# Mutating a minibinder against a fibronectin type-III domain-containing protein

The target is a fibronectin type-III domain-containing protein from Hypocreales.

Target sequence: MADVPSETSTASLRPEPIVEEEEVSVTNGTVAIRWDVKGGKDRPHKAYMNTNYRLEGSPNIQGITISSSIPVKVLCYGGNPDDSPDLVLDGPTDGKNTFTPIRLASYRVEAR

Starting binder sequence: QSRSERLREYKYRNLRNLRAEKAEMLAEIEASGDPEDVRELREFVEFMEEIRQELLQQIAAAEAAEQ

Here is the predicted structure of the unmutated complex.
Amino acid sequence: MADVPSETSTASLRPEPIVEEEEVSVTNGTVAIRWDVKGGKDRPHKAYMNTNYRLEGSPNIQGITISSSIPVKVLCYGGNPDDSPDLVLDGPTDGKNTFTPIRLASYRVEAR
Amino acid sequence: QSRSERLREYKYRNLRNLRAEKAEMLAEIEASGDPEDVRELREFVEFMEEIRQELLQQIAAAEAAEQ
């Protein structure tokens, strides 16, 4: 019986991830990222190229480790992904790269 | 030193860094008492291994092309 309503809607105010993960392993451009959160545990994230990702809670990021098989850049935003990233990080990194803490809400990875 | 030598050194440094990061993640898994944390970290280690294998394939292909 289809009593699961059409109102189990993806249209609820619960945000969908801005990430479409199930279609994106297209290019071997996958990237393993560890975010160094000030005052918290590192956050491991699996990232696909050209896909926007949310950093839940707008963490105060103070470093990053980027592992990739190709040269990449990580474009980081204090809010939604717009045309001007607040920080651009090159990868792969040589170990952890650290920087002055900055609150980041989203990122995407592109080839460079 | 040539461009191809610099690219090779870059890729081998990248391999070394991947191995070191994987070892660090495995140590975090051993130290964790939280099964959910362990599961997430193990999935991440598997993902890093996939990246490492891709890099090895690139190195092999580049060396074959220099024949």
């Amino acid at each position: 019986m289809a009593d699961v309503p059409s109102e189990t809607s993806t249209a609820s105010l619960r945000p969908e991830p801005i990430v479409e993960e199930e279609e994106v392993s297209v290019t071997n451009g996958t990237v393993a990222i560890r975010w160094d959160v000030k005052g918290g545990k590192d956050r491991p994230h699996k990232a696909y190229m050209n896909t926007n990702y949310r950093l839940e809670g707008s963490p105060n990021i103070q470093g990053i480790t980027i592992s990739s098989s190709i040269p990449v850049k990580v474009l980081c935003y204090g809010g939604n992904p717009d045309d001007s990233p607040d920080l651009v990080l090159d990868g792969p990194t040589d170990g952890k790269n650290t920087f002055t803490p900055i609150r980041l809400a989203s990122y995407r990875v592109e080839a460079r | 030193q040539s461009r191809s030598e610099r690219l090779r050194e870059y890729k081998y440094r990248n391999l070394r860094n991947l191995r070191a990061e994987k070892a660090e993640m495995l140590a975090e898994i051993e130290a964790s008492g939280d099964p959910e944390d362990v599961r997430e970290l193990r999935e991440f280690v598997e993902f890093m291994e996939e990246i490492r294998q891709e890099l090895l394939q690139q190195i092999a292909a580049a060396e074959a092309a220099e024949q």

Every structure and outcome here comes from computer prediction, not from laboratory measurement.

## Round 1: Glu21 to Met

The first mutation changes the binder's Glu21 to Met. This glutamate, on helix 1, forms a salt bridge with the target's Arg34 and rests against its Thr65.

Predicted binding is greatly reduced, and the starting sequence remains the working design. The variant has no reliable placement on the target, so its contacts cannot be read. Methionine has a similar reach but no charge, which suggests that pairing with Arg34 is an important job of this position.

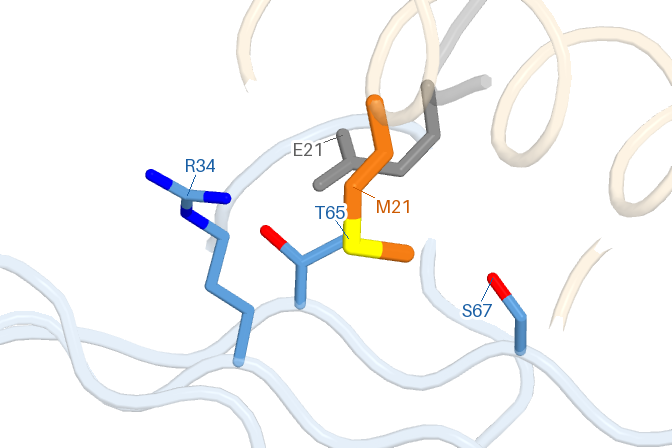
Glu21 to Met beside the target's Arg34, Thr65 and Ser67, with the old side chain in gray, the new one in orange and target residues in blue. The close-ups each come from a single predicted structure, whose polar contacts are dashed; the text follows the consensus of the predictions, so the two can differ.

## Round 2: Glu43 to Trp

On helix 2 of the binder, Glu43 makes no consistent contact with the target. It is mutated to Trp.

Predicted binding is essentially unchanged, so the mutation is not kept. The tryptophan lies against the target's Lys46 and the binder's Glu40 meets the target's Pro44, while the binder's Glu24 loses its salt bridge to the target's Arg34. The gains and loss may cancel, or each may be worth little.

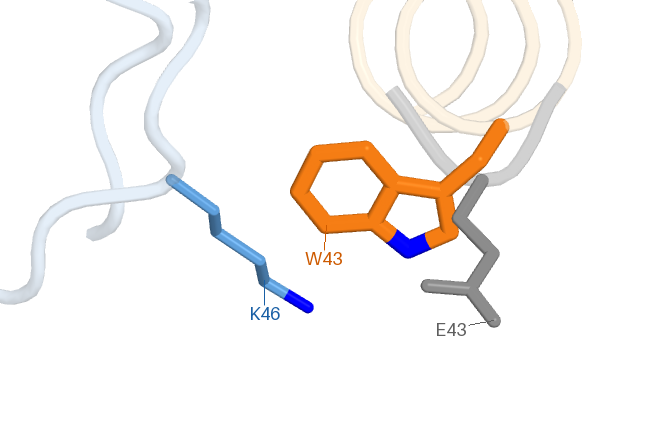
Glu43 to Trp, with the target's Lys46.

## Round 3: Asn17 to Phe

The binder's Asn17, on helix 1, hydrogen-bonds to a target loop through the backbone of Thr93 and through Asp94, which it also leans against. This round changes Asn17 to Phe.

Computed binding goes down, and asparagine stays. The ring still touches Asp94 but cannot make either hydrogen bond, and the binder's Glu24 again loses its salt bridge. Leaving polar loop groups beside a nonpolar ring is a likely source of the cost.

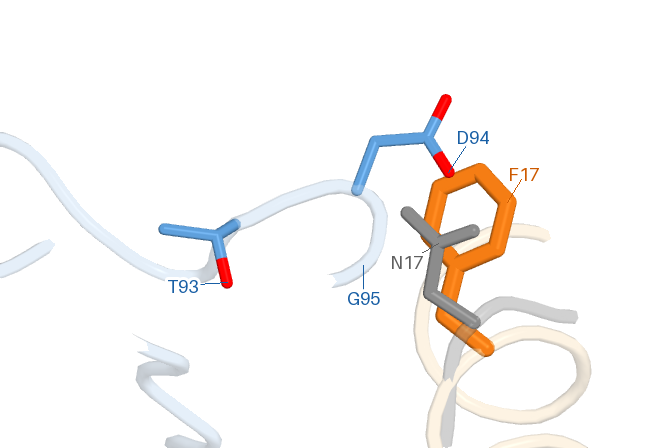
Asn17 to Phe, with the target's Thr93, Asp94 and Gly95.

## Round 4: Glu54 to Tyr

Next comes Glu54 to Tyr, on the binder's second helix. The glutamate sits against Ser69 in a target loop.

Predicted affinity is far lower, and the working design stands. No dependable model of the complex emerges. One possibility is that a large, rigid ring cannot fit beside this loop.

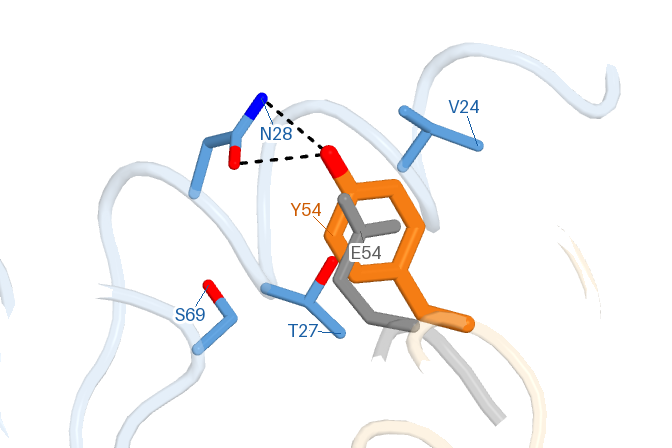
Glu54 to Tyr, with the target's Val24, Thr27, Asn28 and Ser69.

## Round 5: Ile51 to Asn

Ile51, on binder helix 2, nestles against two stretches of the target: Val31 and Ala32, and Ser67 through Ser69. The mutation is Ile51 to Asn.

Computed binding drops sharply, so isoleucine is retained. The variant's position on the target is uncertain. Asparagine probably fills less of this space, and it brings an amide that needs well-placed hydrogen-bond partners if it is to be buried.

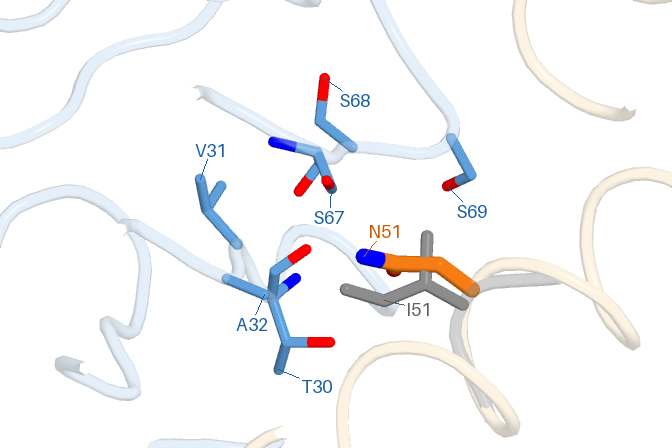
Ile51 to Asn, with the target's Thr30 to Ala32 and Ser67 to Ser69.

## Round 6: Leu55 to Lys

The binder's Leu55, also on helix 2, only grazes the target's Ser69. Here it becomes Lys.

The change greatly reduces predicted binding and is discarded. There is no trustworthy bound structure, and so light an original contact does not explain the loss. Leucine may help hold the binder's helices together, or a charge may be poorly tolerated this near the interface.

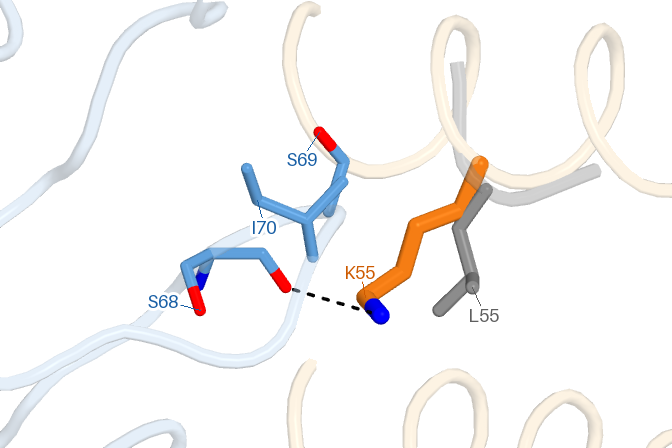
Leu55 to Lys, with the target's Ser68, Ser69 and Ile70.

## Round 7: Glu54 to Asp

This round changes the binder's Glu54 to Asp, keeping the charge but shortening the side chain that lies against the target's Ser69.

Computed binding holds about level, and glutamate stays. Aspartate maintains the contact and adds a hydrogen bond to Ser69, while the binder's Glu24 loses its bridge to the target's Arg34. An extra hydrogen bond need not bring a net gain, perhaps because both partners could already bond to water.

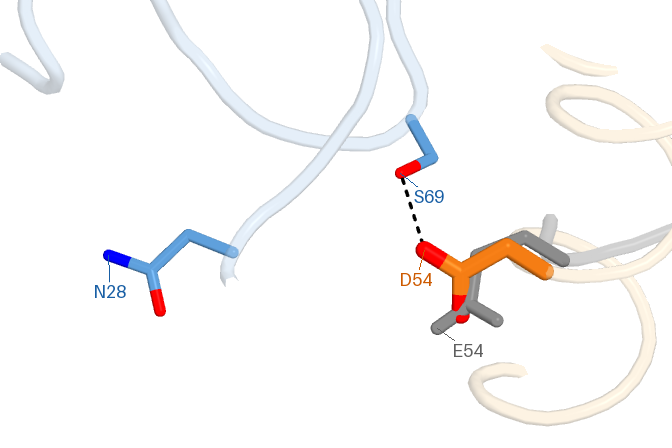
Glu54 to Asp, with the target's Asn28 and Ser69.

## Round 8: Phe47 to Met

Phe47, on binder helix 2, covers the target's Thr30, Val31, Ala32 and Lys46. It is mutated to Met.

Predicted affinity is about the same, and the mutation is not carried forward. Methionine reaches only Ala32 and Lys46, and the binder's Glu21 and Glu24 both lose their bridges to the target's Arg34. The binder's Glu28 also no longer sits near the like-charged target Asp42, which may offset some of this.

A flexible nonpolar side chain seems adequate here. The result also qualifies round 1: the Glu21 bridge can disappear from a model at little cost, so it may not be all that glutamate offers.

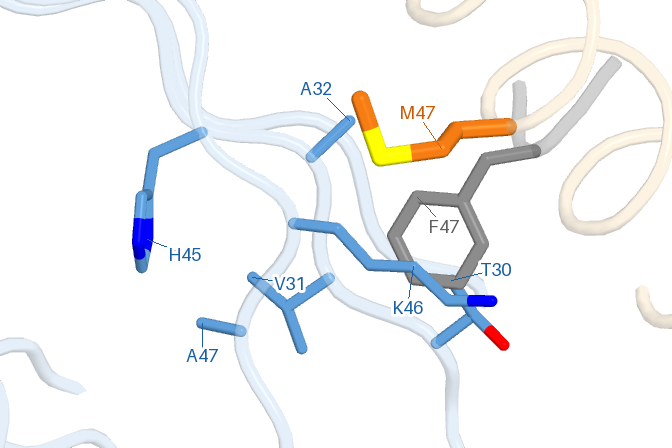
Phe47 to Met, with the target's Thr30 to Ala32 and His45 to Ala47.

## Round 9: Glu54 to Phe

The binder's Glu54, neighbor of the target's Ser69, is now mutated to Phe.

Computed binding falls steeply, and the working design is kept. As with tyrosine, the variant cannot be placed with confidence. That rules out tyrosine's hydroxyl as the sole problem, leaving either the ring or the loss of charge as a likely cause.

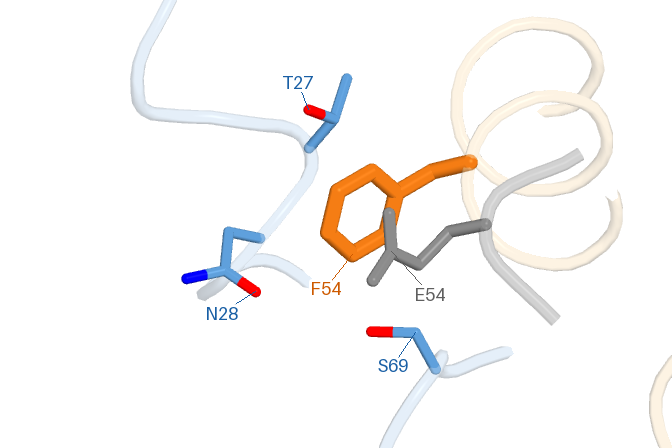
Glu54 to Phe, with the target's Thr27, Asn28 and Ser69.

## Round 10: Leu18 to Tyr

On binder helix 1, Leu18 rests against Ser67 in a target strand. The mutation is Leu18 to Tyr.

Predicted binding is much reduced, so leucine remains. The prediction settles on no convincing complex. Tyrosine is longer and more rigid, and may not fit between the helix and the strand.

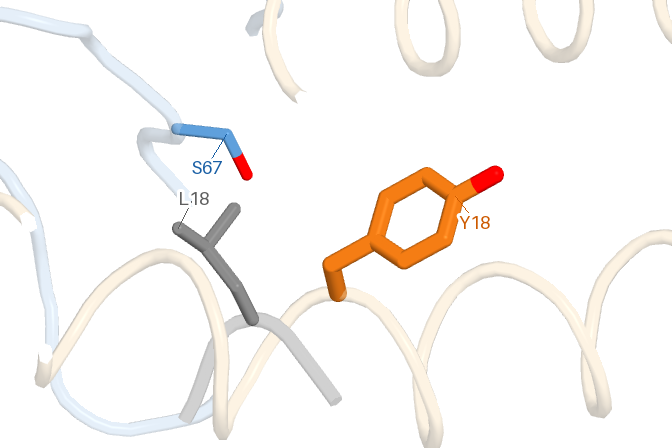
Leu18 to Tyr, with the target's Ser67.

## Round 11: Leu18 to Asn

The same binder position changes from Leu18 to Asn, putting an amide where leucine meets the target's Ser67.

Predicted affinity is much lower, and this mutation is dropped too. Asparagine only brushes Ser67, and the binder's Glu21 and Glu24 lose their bridges to the target's Arg34. Bulk cannot be the trouble this time. Together with tyrosine, the result suggests that the site needs both leucine's size and its nonpolar surface, even opposite a serine.

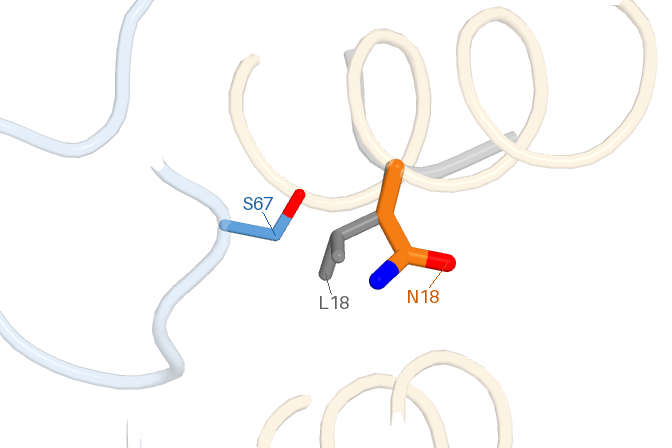
Leu18 to Asn, with the target's Ser67.

## Round 12: Met48 to Trp

Met48, on binder helix 2, makes only glancing contact with the target's Ala32 and Ser67. This round changes it to Trp.

Computed binding goes down a long way, and methionine is kept. The bound arrangement is too uncertain to interpret. Light contact does not guarantee spare room, and tryptophan may crowd either the target or the binder's own core.

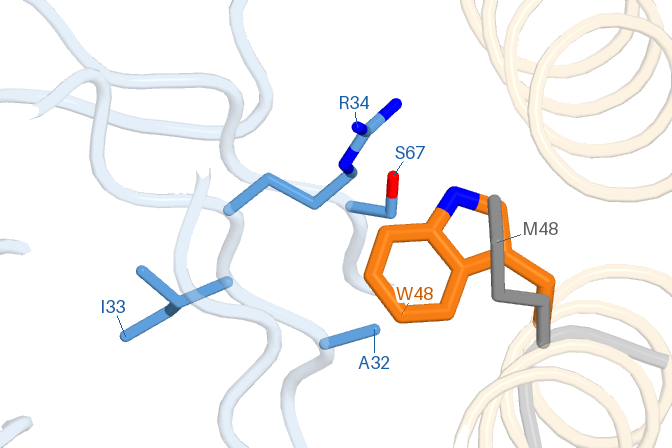
Met48 to Trp, with the target's Ala32, Ile33, Arg34 and Ser67.

## Round 13: Glu54 to Leu

The mutation is Glu54 to Leu, removing the charge from the binder side chain that touches the target's Ser69.

Predicted binding shows no real change, and the working design keeps glutamate. Leucine also lies against Ser69, and the binder's Glu24 again loses its salt bridge. Since Glu, Asp and Leu perform alike, the charge appears dispensable, and the aromatic ring becomes the likelier explanation for the losses with Tyr and Phe.

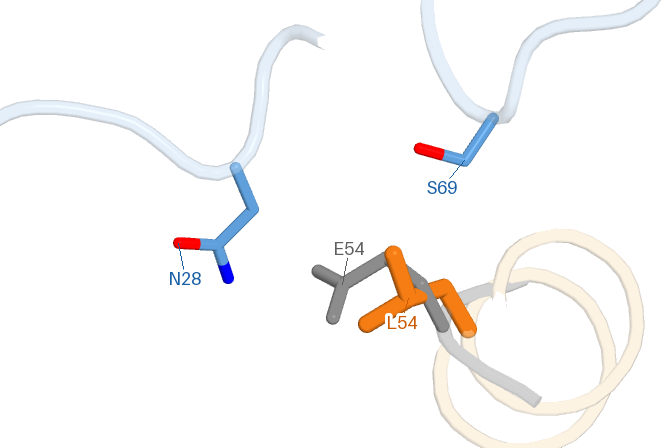
Glu54 to Leu, with the target's Asn28 and Ser69.

## Round 14: Glu28 to Arg

Glu28, on binder helix 1, forms a salt bridge with the target's Arg34 but also lies near its negatively charged Asp42. Changing Glu28 to Arg reverses the charge.

Predicted binding is improved, and this variant becomes the working design. The relationships swap: Arg28 bridges to Asp42 and has Arg34 as a like-charged neighbor. The binder's Glu24 also loses its bridge to Arg34. Because the binder's Glu21 still pairs with Arg34, a plausible reading is that engaging Asp42 is worth more than surrounding one arginine with further acids.

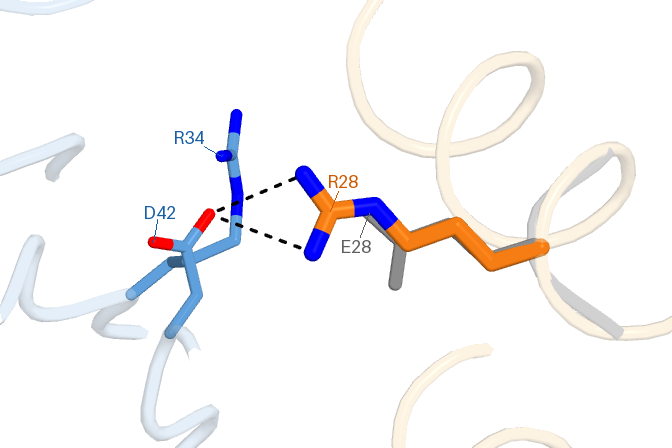
Glu28 to Arg, with the target's Arg34 and Asp42.

## Round 15: Ile51 to Gln

In the working design, the binder's Ile51 touches the target's Thr30 through Ala32 and Ser67 through Ser69. It is mutated to Gln.

Computed binding is roughly unchanged, so isoleucine stays. Glutamine hydrogen-bonds to Thr30 in place of that broad contact, and the binder shifts on the target. The binder's Tyr10 and Arg13 gain contacts with the target's Pro71 and Pro92, respectively. Meanwhile the binder's Asn14 leaves Pro92, and its Asn17 loses a hydrogen bond to the target's Asp94.

Glutamine's extra length may let it find a partner that asparagine could not, although the two were tried in slightly different designs.

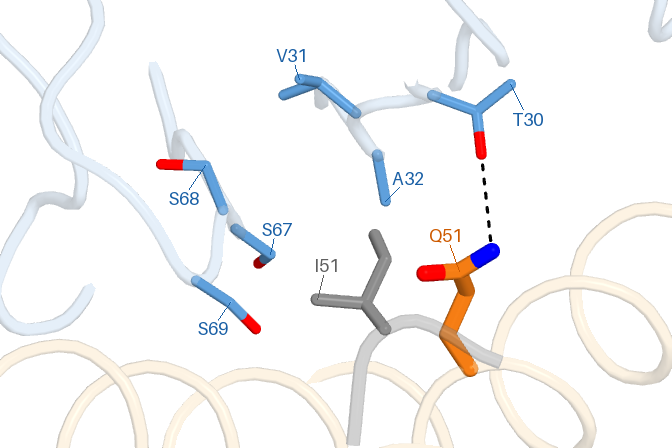
Ile51 to Gln, with the target's Thr30 to Ala32 and Ser67 to Ser69.

## Round 16: Asn14 to Gln

Asn14, on binder helix 1, lies against Pro92 in a target loop. The mutation to Gln lengthens it by one methylene group.

Predicted affinity is lower, and asparagine is retained. Glutamine still touches Pro92, but on the other helix the binder's Gln58 no longer rests against the target's Ser69. The local contacts do not explain the decline, though the longer side chain may nudge how the binder sits.

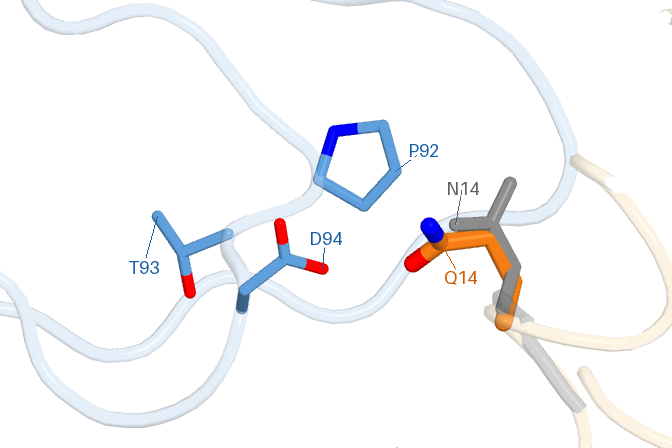
Asn14 to Gln, with the target's Pro92, Thr93 and Asp94.

## Round 17: Glu40 to Tyr

Glu40, on binder helix 2, has no lasting contact with the target in the working design. This round changes Glu40 to Tyr.

Computed binding goes up, and Tyr40 joins Arg28 in the working design. The tyrosine settles against the target's Leu13, Arg14 and Pro44, and hydrogen-bonds to the backbones of Leu13 and Pro44. Its ability to cover nonpolar surface while satisfying backbone groups probably accounts for the gain.

Other contacts adjust as well. The binder's Arg13 gains a salt bridge to the target's Asp94, and its Met25 reaches Pro44. The binder's Arg28 moves away from the target's Arg34 and trades its Asp42 salt bridge for a hydrogen bond to that residue's backbone.

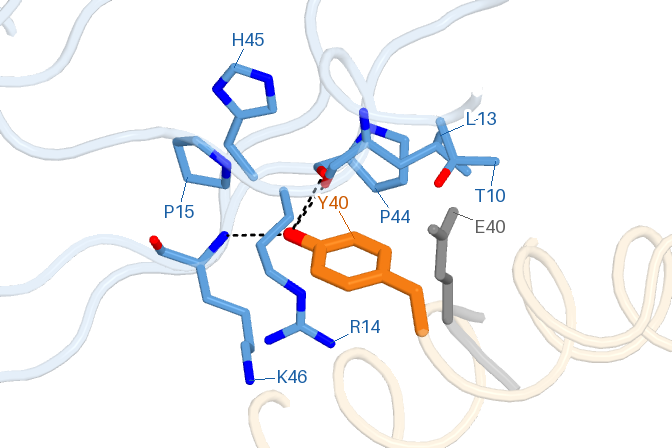
Glu40 to Tyr, with the target's Thr10, Leu13 to Pro15 and Pro44 to Lys46.

## Round 18: Leu18 to Lys

The binder's Leu18 still rests against the target's Ser67, and here it is mutated to Lys.

Predicted binding is severely reduced, leaving the working design as it was. No reliable complex is obtained. Lysine is longer than leucine and charged, so the result fits the earlier inference that this site needs a compact nonpolar side chain.

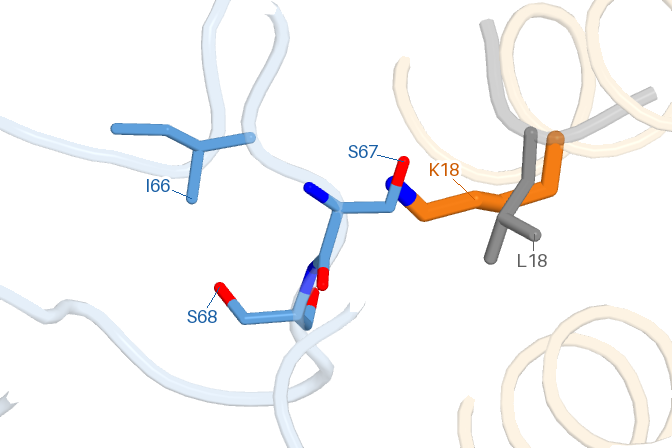
Leu18 to Lys, with the target's Ile66, Ser67 and Ser68.

## The final design

The best design carries Glu28 to Arg and Glu40 to Tyr. Its predicted binding is greatly improved over the start, and its interface is modelled with confidence.

Final binder sequence: QSRSERLREYKYRNLRNLRAEKAEMLARIEASGDPEDVRYLREFVEFMEEIRQELLQQIAAAEAAEQ

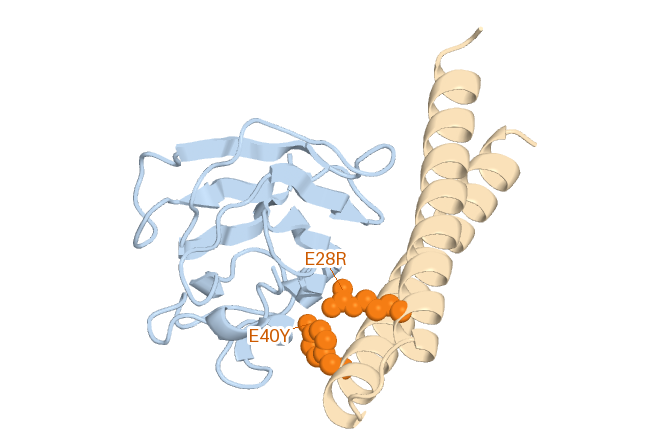
The whole final complex, with the target in pale blue, the binder in pale orange and the side chains that differ from the start as orange spheres.

## What this target wants from a binder

The predictions favor nonpolar side chains over the target's Thr30 to Ala32 and Ser67 to Ser69 stretches. The binder's Leu18, Phe47 and Ile51 provide this cover, with the untested Phe44 extending it toward the target's Pro44 and His45. Met is tolerated at binder position 47, and Gln at 51 with a shift in placement. Met48 and Leu55 appear worth keeping despite their modest contacts.

Around that center, the predictions favor side chains matched to nearby polar groups. On the binder, these are Glu21 facing the target's Arg34, Arg28 near its Asp42, and the short amides Asn14 and Asn17 along its Pro92 to Asp94 loop. Tyr at binder position 40 adds both packing and backbone hydrogen bonds at the target's Leu13 and Pro44. Binder position 54 accepts Glu, Asp or Leu, and the salt bridge from the binder's Glu24 seems expendable.

The predictions disfavor aromatic rings at binder positions 17, 18 and 54, Trp at 48, Lys at 18 or 55, Asn at 18 or 51, Met at 21 and Gln at 14. Among the positions tried, added aromatic bulk raises computed binding only at 40, where the ring reaches a new patch of the target and finds hydrogen-bond partners there.